# Substitutions in a nanobody against an Apibacter DUF1508 protein

This site on the DUF1508 domain-containing protein from Apibacter poses a mixed chemical problem. Its strands and loops place acidic side chains among aliphatic and aromatic ones, so a binder has to cover greasy surface while compensating any carboxylates it takes away from water. All structures and outcomes here were computed, by predicting each complex and scoring its interface, and none was measured.

Target sequence: MTLTNNNKKFYFEIHKYKDNLFYFNLKDEEGNIYLESDLYVRKTSCQEELKSVIRNFKNEDRFRVIQTFDKKWIFLLRDESGEIIVESPSFETKEEAISLIKNLKNLSLKTPVVDNTKIKN

Starting nanobody: QLQLVESGGGLVQPGGSLRLSCEASGFDVDFYAIYWYRQAPGKQRELVAFIRTPGTTDYADSVKGRFTISRDNAKNTVYLQMNSLRPEDTAIYYCAKNRFGPEGLEFYWGKGTPVTVSS

Here is the predicted structure of the unmutated complex.
């Protein structure tokens, strides 16, 4: 995945995984996924964590950029307790991972959230 | 290379206990959520429990109070202690680590360890 443009518009989606688990991701208007959360047993926990993620974007110390075994790059986001709450996709270069982090810092609680858990299927 | 290897499954009577192990290689369990899932014959794979760093845990309602997930970072291993086992707990148990998929959440899976609970 290549991220080269700082005027992308991001939105979150909340999903069910199987019948009883919840997660969220962050997408752009083309449907590319930029973050995925862990699974939550309760929708309210998922929603609270989504808000926490946005607040944690502001703190550079909460991001950890690591090189994976396949020589690609990801970042992990930690909350204030040290818990890892979201993971990025794989990037070919460290600079690409850092560029996404810079874009994420500009997001706020006004970022759109689409609730896909109310859709039957 | 990234691997998850489950062990500790077997045949046990109702009311008995087993401890499952999930040994990871190629990544550090301290950085990721690790999940236990199970799949009974003819059923969908279902979540049993997970553990996140530094130690937050959660459980499916069906196992809460009977199962305990834990982690030993020095051994790069996650455990599932299963007490008060019931025939309904019969399944192949898998540990998993999430990964980025093109359509959303996907997992790296271990090969599974079978658990049979019967008289």
């Amino acid at each position: 995945m290549t991220l080269t443009n700082n005027n992308k518009k991001f939105y979150f989606e909340i999903h069910k995984y199987k019948d009883n688990l919840f997660y969220f991701n962050l997408k752009d208007e083309e449907g590319n996924i930029y973050l995925e959360s862990d699974l939550y047993v309760r929708k309210t926990s998922c929603q609270e964590e989504l808000k926490s993620v946005i607040r944690n974007f502001k703190n550079e110390d909460r991001f950890r950029v690591i090189q994976t075994f396949d020589k690609k790059w990801i970042f992990l986001l930690r909350d204030e307790s040290g818990e890892i709450i979201v993971e990025s996709p794989s990037f070919e270069t460290k600079e690409e991972a850092i560029s996404l982090i810079k874009n994420l810092k500009n997001l706020s609680l006004k970022t759109p959230v689409v609730d896909n858990t109310k859709i039957k299927n | 290379q990234l691997q998850l290897v489950e062990s500790g499954g077997g045949l046990v009577q109702p009311g008995g206990s087993l401890r499952l192990s999930c040994e990871a290689s190629g990544f550090d369990v301290d950085f990721y959520a690790i999940y236990w899932y199970r799949q009974a014959p003819g059923k969908q794979r279902e979540l049993v429990a997970f553990i996140r760093t530094p130690g937050t845990t959660d459980y499916a309602d069906s196992v809460k109070g009977r199962f305990t997930i834990s982690r030993d970072n020095a051994k790069n291993t996650v455990y599932l202690q299963m007490n008060s086992l019931r025939p309904e707990d019969t399944a192949i148990y898998y540990c998993a680590k999430n990964r980025f998929g093109p359509e959303g959440l996907e997992f790296y899976w271990g090969k599974g360890t079978p658990v049979t609970v019967s008289s």

Numbering runs sequentially along each chain, without an antibody scheme. Each mutant was compared with its parent, the best design at that point, and substitutions were carried forward only when the mutant scored higher.

## Phe31Leu

Phe31Leu, in CDR1, left computed binding about where it was. The phenylalanine had rested against target Arg64 and Leu76, whereas the smaller leucine kept only Arg64. The ring's extra reach apparently counted for little, and the starting design remained the parent.

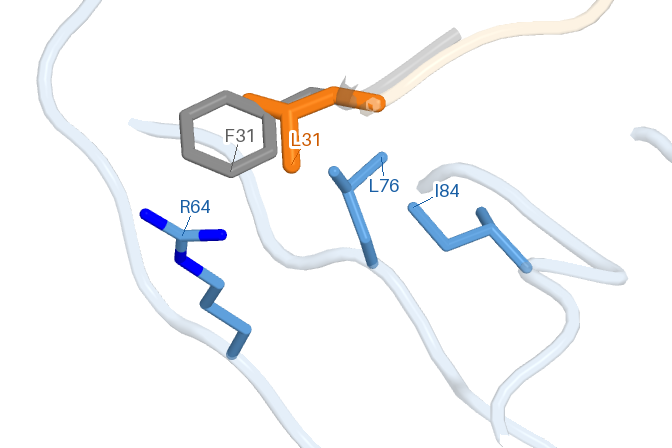
Phe31Leu is shown with the old side chain in gray, the new one in orange, and target Arg64, Leu76 and Ile84 in blue. Throughout, dashed lines are the polar contacts of just the one model drawn; the description keeps to bonds found in a majority of the models.

## Ala33Thr

The CDR1 mutant Ala33Thr scored above the parent and replaced it. Alanine had only grazed target Asp38, while threonine formed a hydrogen bond to it. Binder Arg52 also gained a hydrogen bond to the backbone of target Leu39. A short side chain bearing a hydroxyl probably suited the spot because it could satisfy the carboxylate with little added bulk.

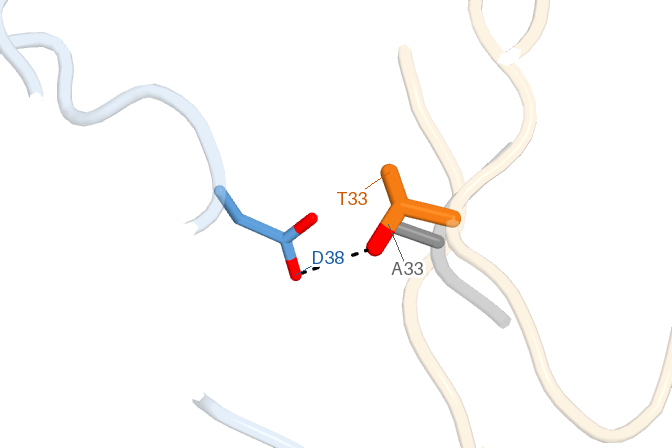
Ala33Thr is shown beside target Asp38.

## Phe31Leu and Asp58Tyr

Combining Phe31Leu with Asp58Tyr gave a better predicted binder, and both were carried forward. In CDR2, Tyr58 settled against target Val41, which the aspartate had hardly reached. Leu31 kept target Arg64 and Leu76 but lost Ile66. Since Phe31Leu alone had been neutral in the earlier parent, Tyr58 was the likelier contributor, an aromatic ring being a more natural neighbor for valine than a carboxylate.

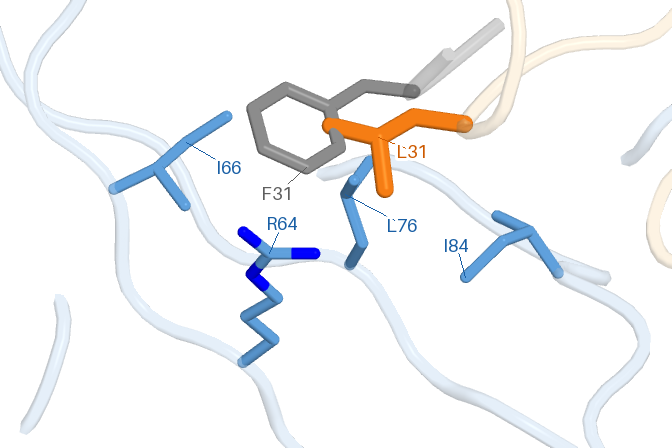
Phe31Leu is shown with target Arg64, Ile66, Leu76 and Ile84.

## Tyr35Arg

With Tyr35Arg in CDR1, computed binding went down sharply. Tyrosine had donated a hydrogen bond to target Asp38 and lain against Leu39. Arginine kept the Leu39 contact and made a salt bridge to Asp38, so the contacts alone did not explain the drop. Possibly a flexible, charged chain filled the space less well than a ring and cost more to desolvate.

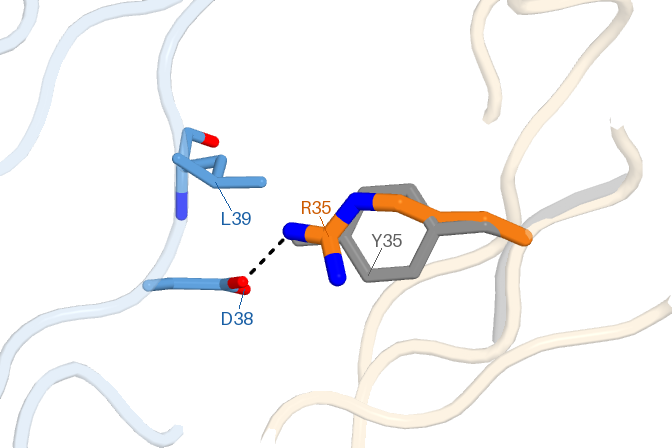
Tyr35Arg appears next to target Asp38 and Leu39.

## Leu31Val and Arg52Lys

The mutant carrying Leu31Val and Arg52Lys scored about level with the parent and was not kept. Val31 retained target Leu76 but lost Arg64. In CDR2, Lys52 preserved arginine's salt bridge to target Asp38 and its hydrogen bond to the Leu39 backbone, while giving up the Glu83 salt bridge and the Tyr40 contact. In this pairing, another long cation seemed an adequate substitute.

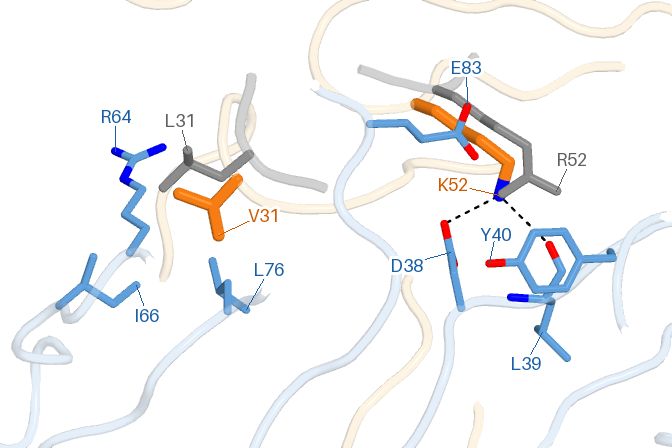
Arg52Lys and Leu31Val are shown with target Asp38, Leu39, Tyr40, Arg64, Leu76 and Glu83.

## Leu31Asp and Tyr32Phe

Leu31Asp together with Tyr32Phe made no appreciable difference to predicted affinity, so the parent stayed. Asp31 formed a salt bridge with target Arg64 and still touched Leu76, while the ring at binder position 32 shifted from target Leu76 to Ile74. Salt bridges often barely repay the hydration their partners lose, which may have been the case here.

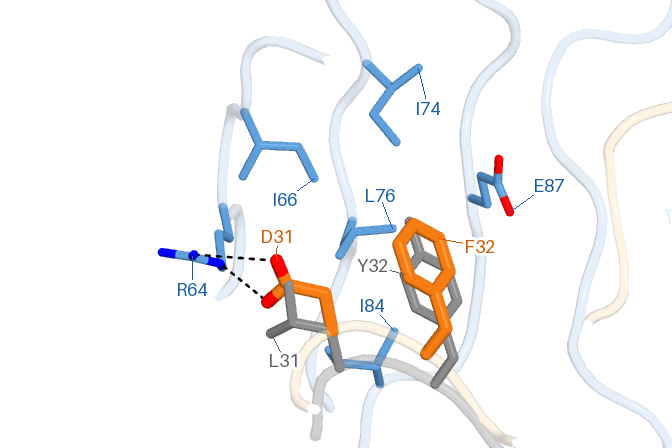
Leu31Asp and Tyr32Phe appear among target Arg64, Ile74, Leu76 and Glu87.

## Phe107Leu

Phe107Leu, in CDR3, was superior by the score and became the parent. Leucine touched the same target residues as phenylalanine, Tyr17 and Leu39, but contacts appeared elsewhere. Binder Asn98 formed a hydrogen bond to target Asp38, binder Arg52 closed against that aspartate, and binder Tyr35 bonded to the target Leu39 backbone. The smaller side chain may have let this polar cluster seat more closely.

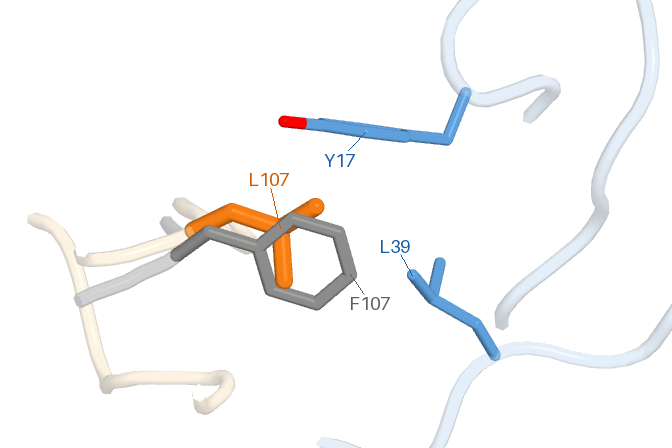
Phe107Leu is shown against target Tyr17 and Leu39.

## Thr33Asn

Thr33Asn produced a much poorer predicted binder. Asparagine still hydrogen-bonded to target Asp38 and now pressed against it too, but binder Arg52 lost its packing on Asp38 and binder Thr53 lost its packing on target Ile84. The larger amide plausibly crowded its neighbors, so keeping the hydrogen bond was not enough.

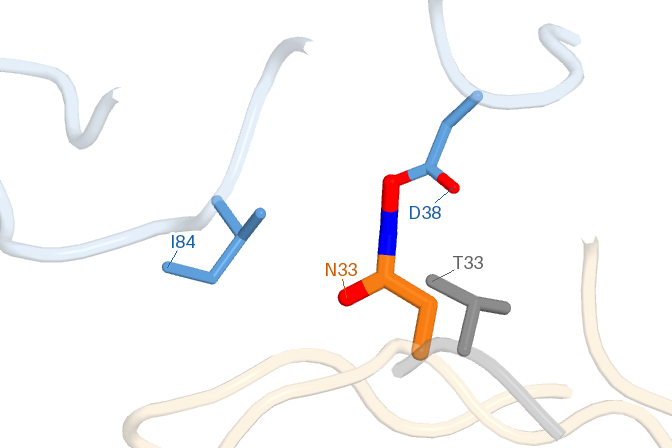
Thr33Asn is shown with target Asp38 and Ile84.

## Tyr35Phe

Computed binding held roughly steady with Tyr35Phe, and the parent kept its tyrosine. Removing the hydroxyl eliminated hydrogen bonds to target Asp38 and the Leu39 backbone, and binder Asn98 also lost its bond to Asp38. The ring still lay against Leu39. Taken with the arginine result, this suggested that aromatic packing mattered more here than polar bonding.

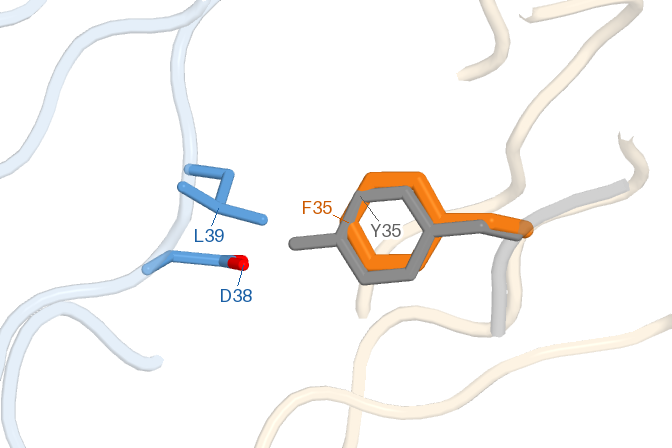
Tyr35Phe appears beside target Asp38 and Leu39.

## Arg52Val

The Arg52Val mutant scored far below the parent. Arginine had formed salt bridges to target Asp38 and Glu83, hydrogen-bonded to the Leu39 backbone and leaned on Tyr40. Valine managed only a packing contact with Glu83. Unlike lysine, it had neither the reach nor the charge to serve this acidic patch, which probably accounted for the loss.

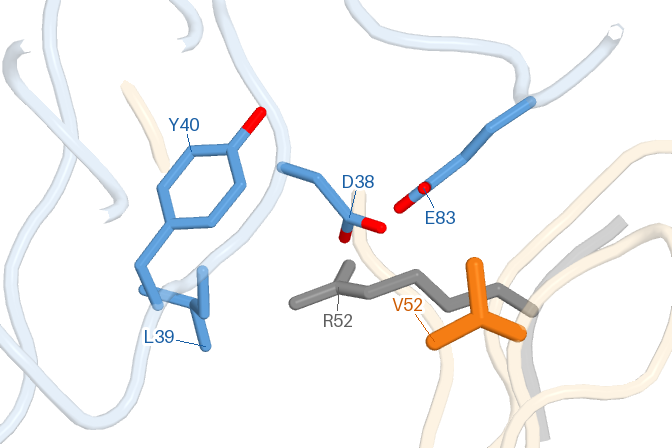
Arg52Val is shown with target Asp38, Leu39, Tyr40 and Glu83.

## Arg52Val and Pro54Tyr

Pairing Arg52Val with Pro54Tyr was expected to reduce affinity greatly. Proline had touched target Glu83, and Tyr54 added contact with Ser81 and a hydrogen bond from its own backbone to Glu83. Binder Thr53 also gained a bond to the target Ile84 backbone. These additions along the target loop evidently could not replace the missing arginine interactions.

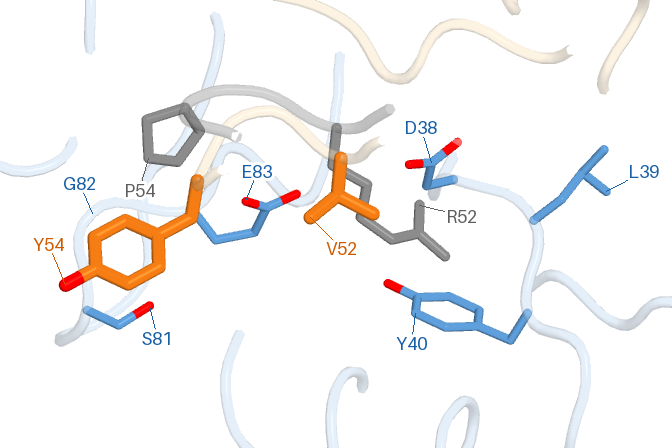
Arg52Val and Pro54Tyr appear with target Asp38, Leu39, Tyr40, Ser81, Gly82 and Glu83.

## Phe100Asp

Phe100Asp, in CDR3, was markedly inferior by the score. The phenyl ring had covered a broad surface made of target Ile33, Tyr34, Leu35, Glu36, Ser88 and Pro89. Aspartate retained only Glu36, bringing like charges together. Lost nonpolar burial and electrostatic repulsion probably both contributed, although this mutant could not separate them.

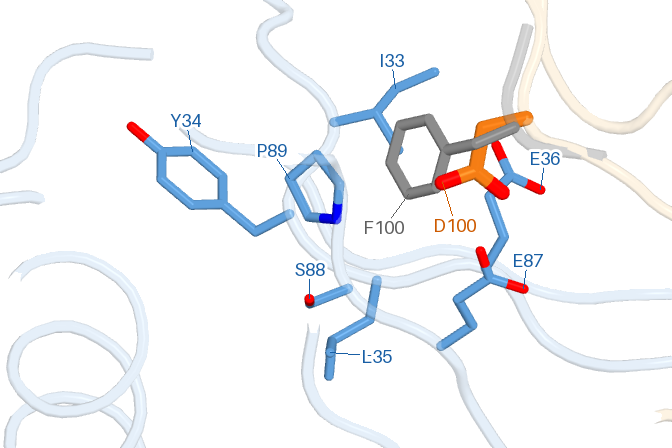
Phe100Asp is shown among target Ile33, Tyr34, Leu35, Glu36, Ser88 and Pro89.

## Gly104Val

Computed binding fell steeply with Gly104Val in CDR3. Glycine had skimmed target Tyr23, Ile33 and Glu36, and valine made only glancing contact with Tyr23 and Glu36. Binder Phe100 even gained contact with target Glu87, and the binder Gly101 backbone bonded to Glu36. The contacts offered no clear explanation, but the loop may need a conformation that glycine allows and a beta-branched residue resists.

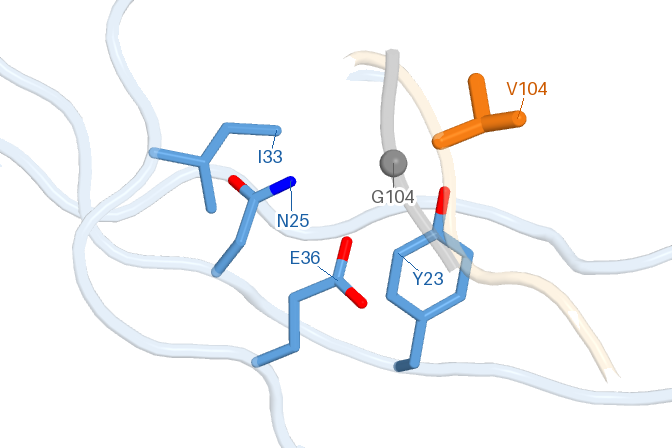
Gly104Val appears near target Tyr23, Asn25, Ile33 and Glu36.

## Arg52Ala and Leu105Tyr

Arg52Ala with Leu105Tyr made a far poorer predicted binder. Alanine lost the arginine's polar network and scarcely reached target Glu83, while binder Asn98 let go of target Asp38. In CDR3, Tyr105 kept leucine's contacts with target Tyr17, Tyr23 and Leu39 and its backbone hydrogen bond to Glu36, but no longer packed against that glutamate. Given Arg52Val, losing the arginine could have been enough, leaving the effect of Tyr105 unresolved.

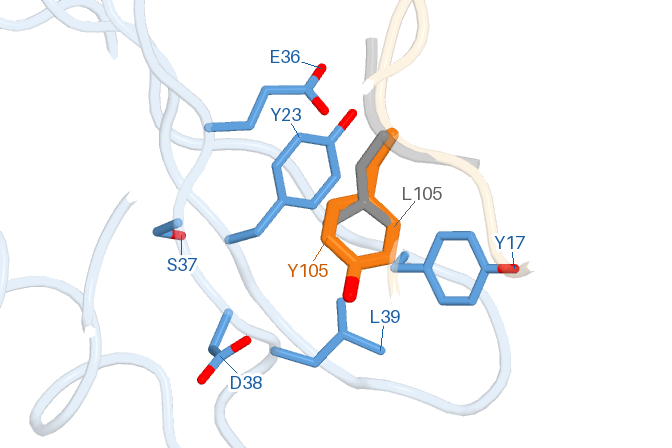
Leu105Tyr is shown with target Tyr17, Tyr23, Glu36 and Leu39.

## Tyr32Asn

Tyr32Asn scored much the same as the parent and was not adopted. In this parent, tyrosine lay against target Glu87 and hydrogen-bonded to it, whereas asparagine only brushed it. Those interactions apparently added little, consistent with a ring whose partners had varied from one model to another.

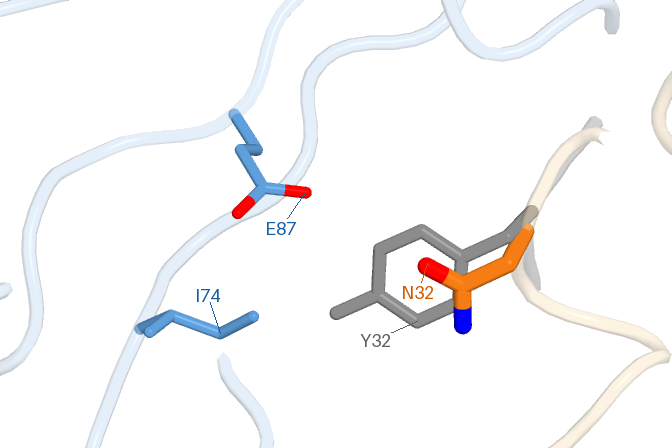
Tyr32Asn appears alongside target Ile74 and Glu87.

## Leu31Glu and Tyr35Gly

The combination of Leu31Glu and Tyr35Gly scored far below the parent. Glu31 traded contact with target Leu76 for a salt bridge to Arg64. Gly35 made no lasting contact where tyrosine had engaged target Asp38 and Leu39. Because position 31 had tolerated varied side chains, removal of the ring was the more plausible cause, though neither substitution was tested alone.

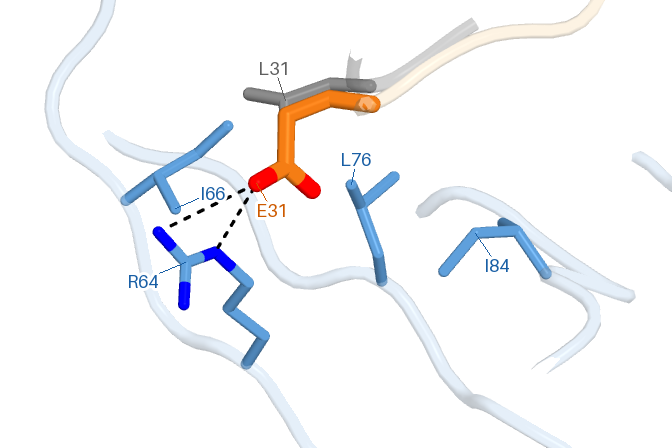
Leu31Glu is shown with target Arg64, Ile66, Leu76 and Ile84.

## Tyr32Phe and Leu107Tyr

Together, Tyr32Phe and Leu107Tyr were expected to reduce affinity substantially. Phe32 left target Glu87 for Ile74 and Leu76, Tyr107 kept target Tyr17 and Leu39, and binder Arg52 lost contact with target Tyr40. Earlier mutants with changes at position 32 had been neutral, and leucine had outscored phenylalanine at 107, so renewed bulk at 107 was the likelier, but unproven, cause.

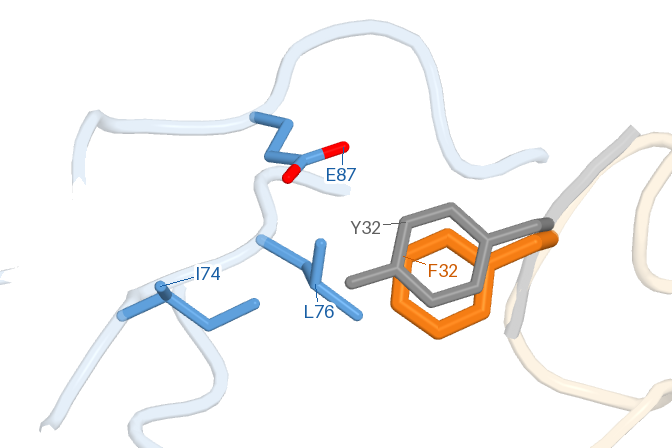
Tyr32Phe appears with target Ile74, Leu76 and Glu87.

## The resulting design and the target's preferences

The best design carried Phe31Leu, Ala33Thr, Asp58Tyr and Phe107Leu. It scored far above the start, and its interface was predicted with confidence.

Final nanobody: QLQLVESGGGLVQPGGSLRLSCEASGFDVDLYTIYWYRQAPGKQRELVAFIRTPGTTYYADSVKGRFTISRDNAKNTVYLQMNSLRPEDTAIYYCAKNRFGPEGLELYWGKGTPVTVSS

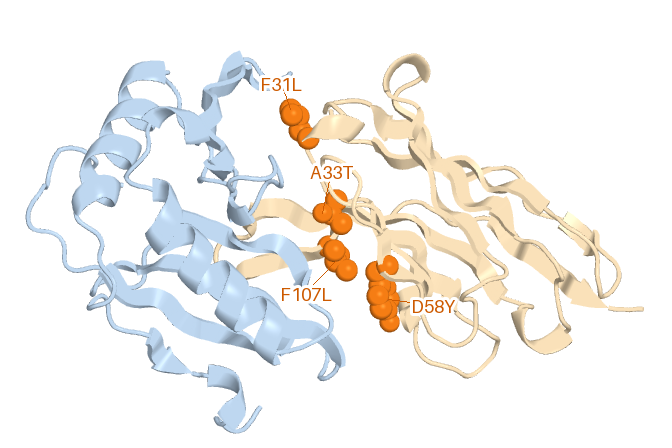
The whole final complex is shown with the target in pale blue, the binder in pale orange, and side chains that differ from the start as orange spheres.

The predictions favored a polar cluster around target Asp38, with a compact hydrogen-bonding threonine at binder position 33 and a long cation at 52, either arginine or possibly lysine. Around it, they favored an aromatic ring at binder position 35 against target Leu39, phenylalanine at 100 over the patch around target Leu35, leucine at 107 beside target Tyr17, and probably tyrosine at 58 against target Val41. Binder Leu105 also made broad contact, although its contribution was never isolated, while positions 31 and 32 were permissive.

On the binder, the models argued against short, uncharged residues at 52, loss of the ring at 35, asparagine at 33, aspartate at 100, valine in place of Gly104 and aromatic bulk at 107. No mutant that introduced a salt bridge outscored its parent, so the predictions favored side chains of fitting size and shape over additional charge pairs.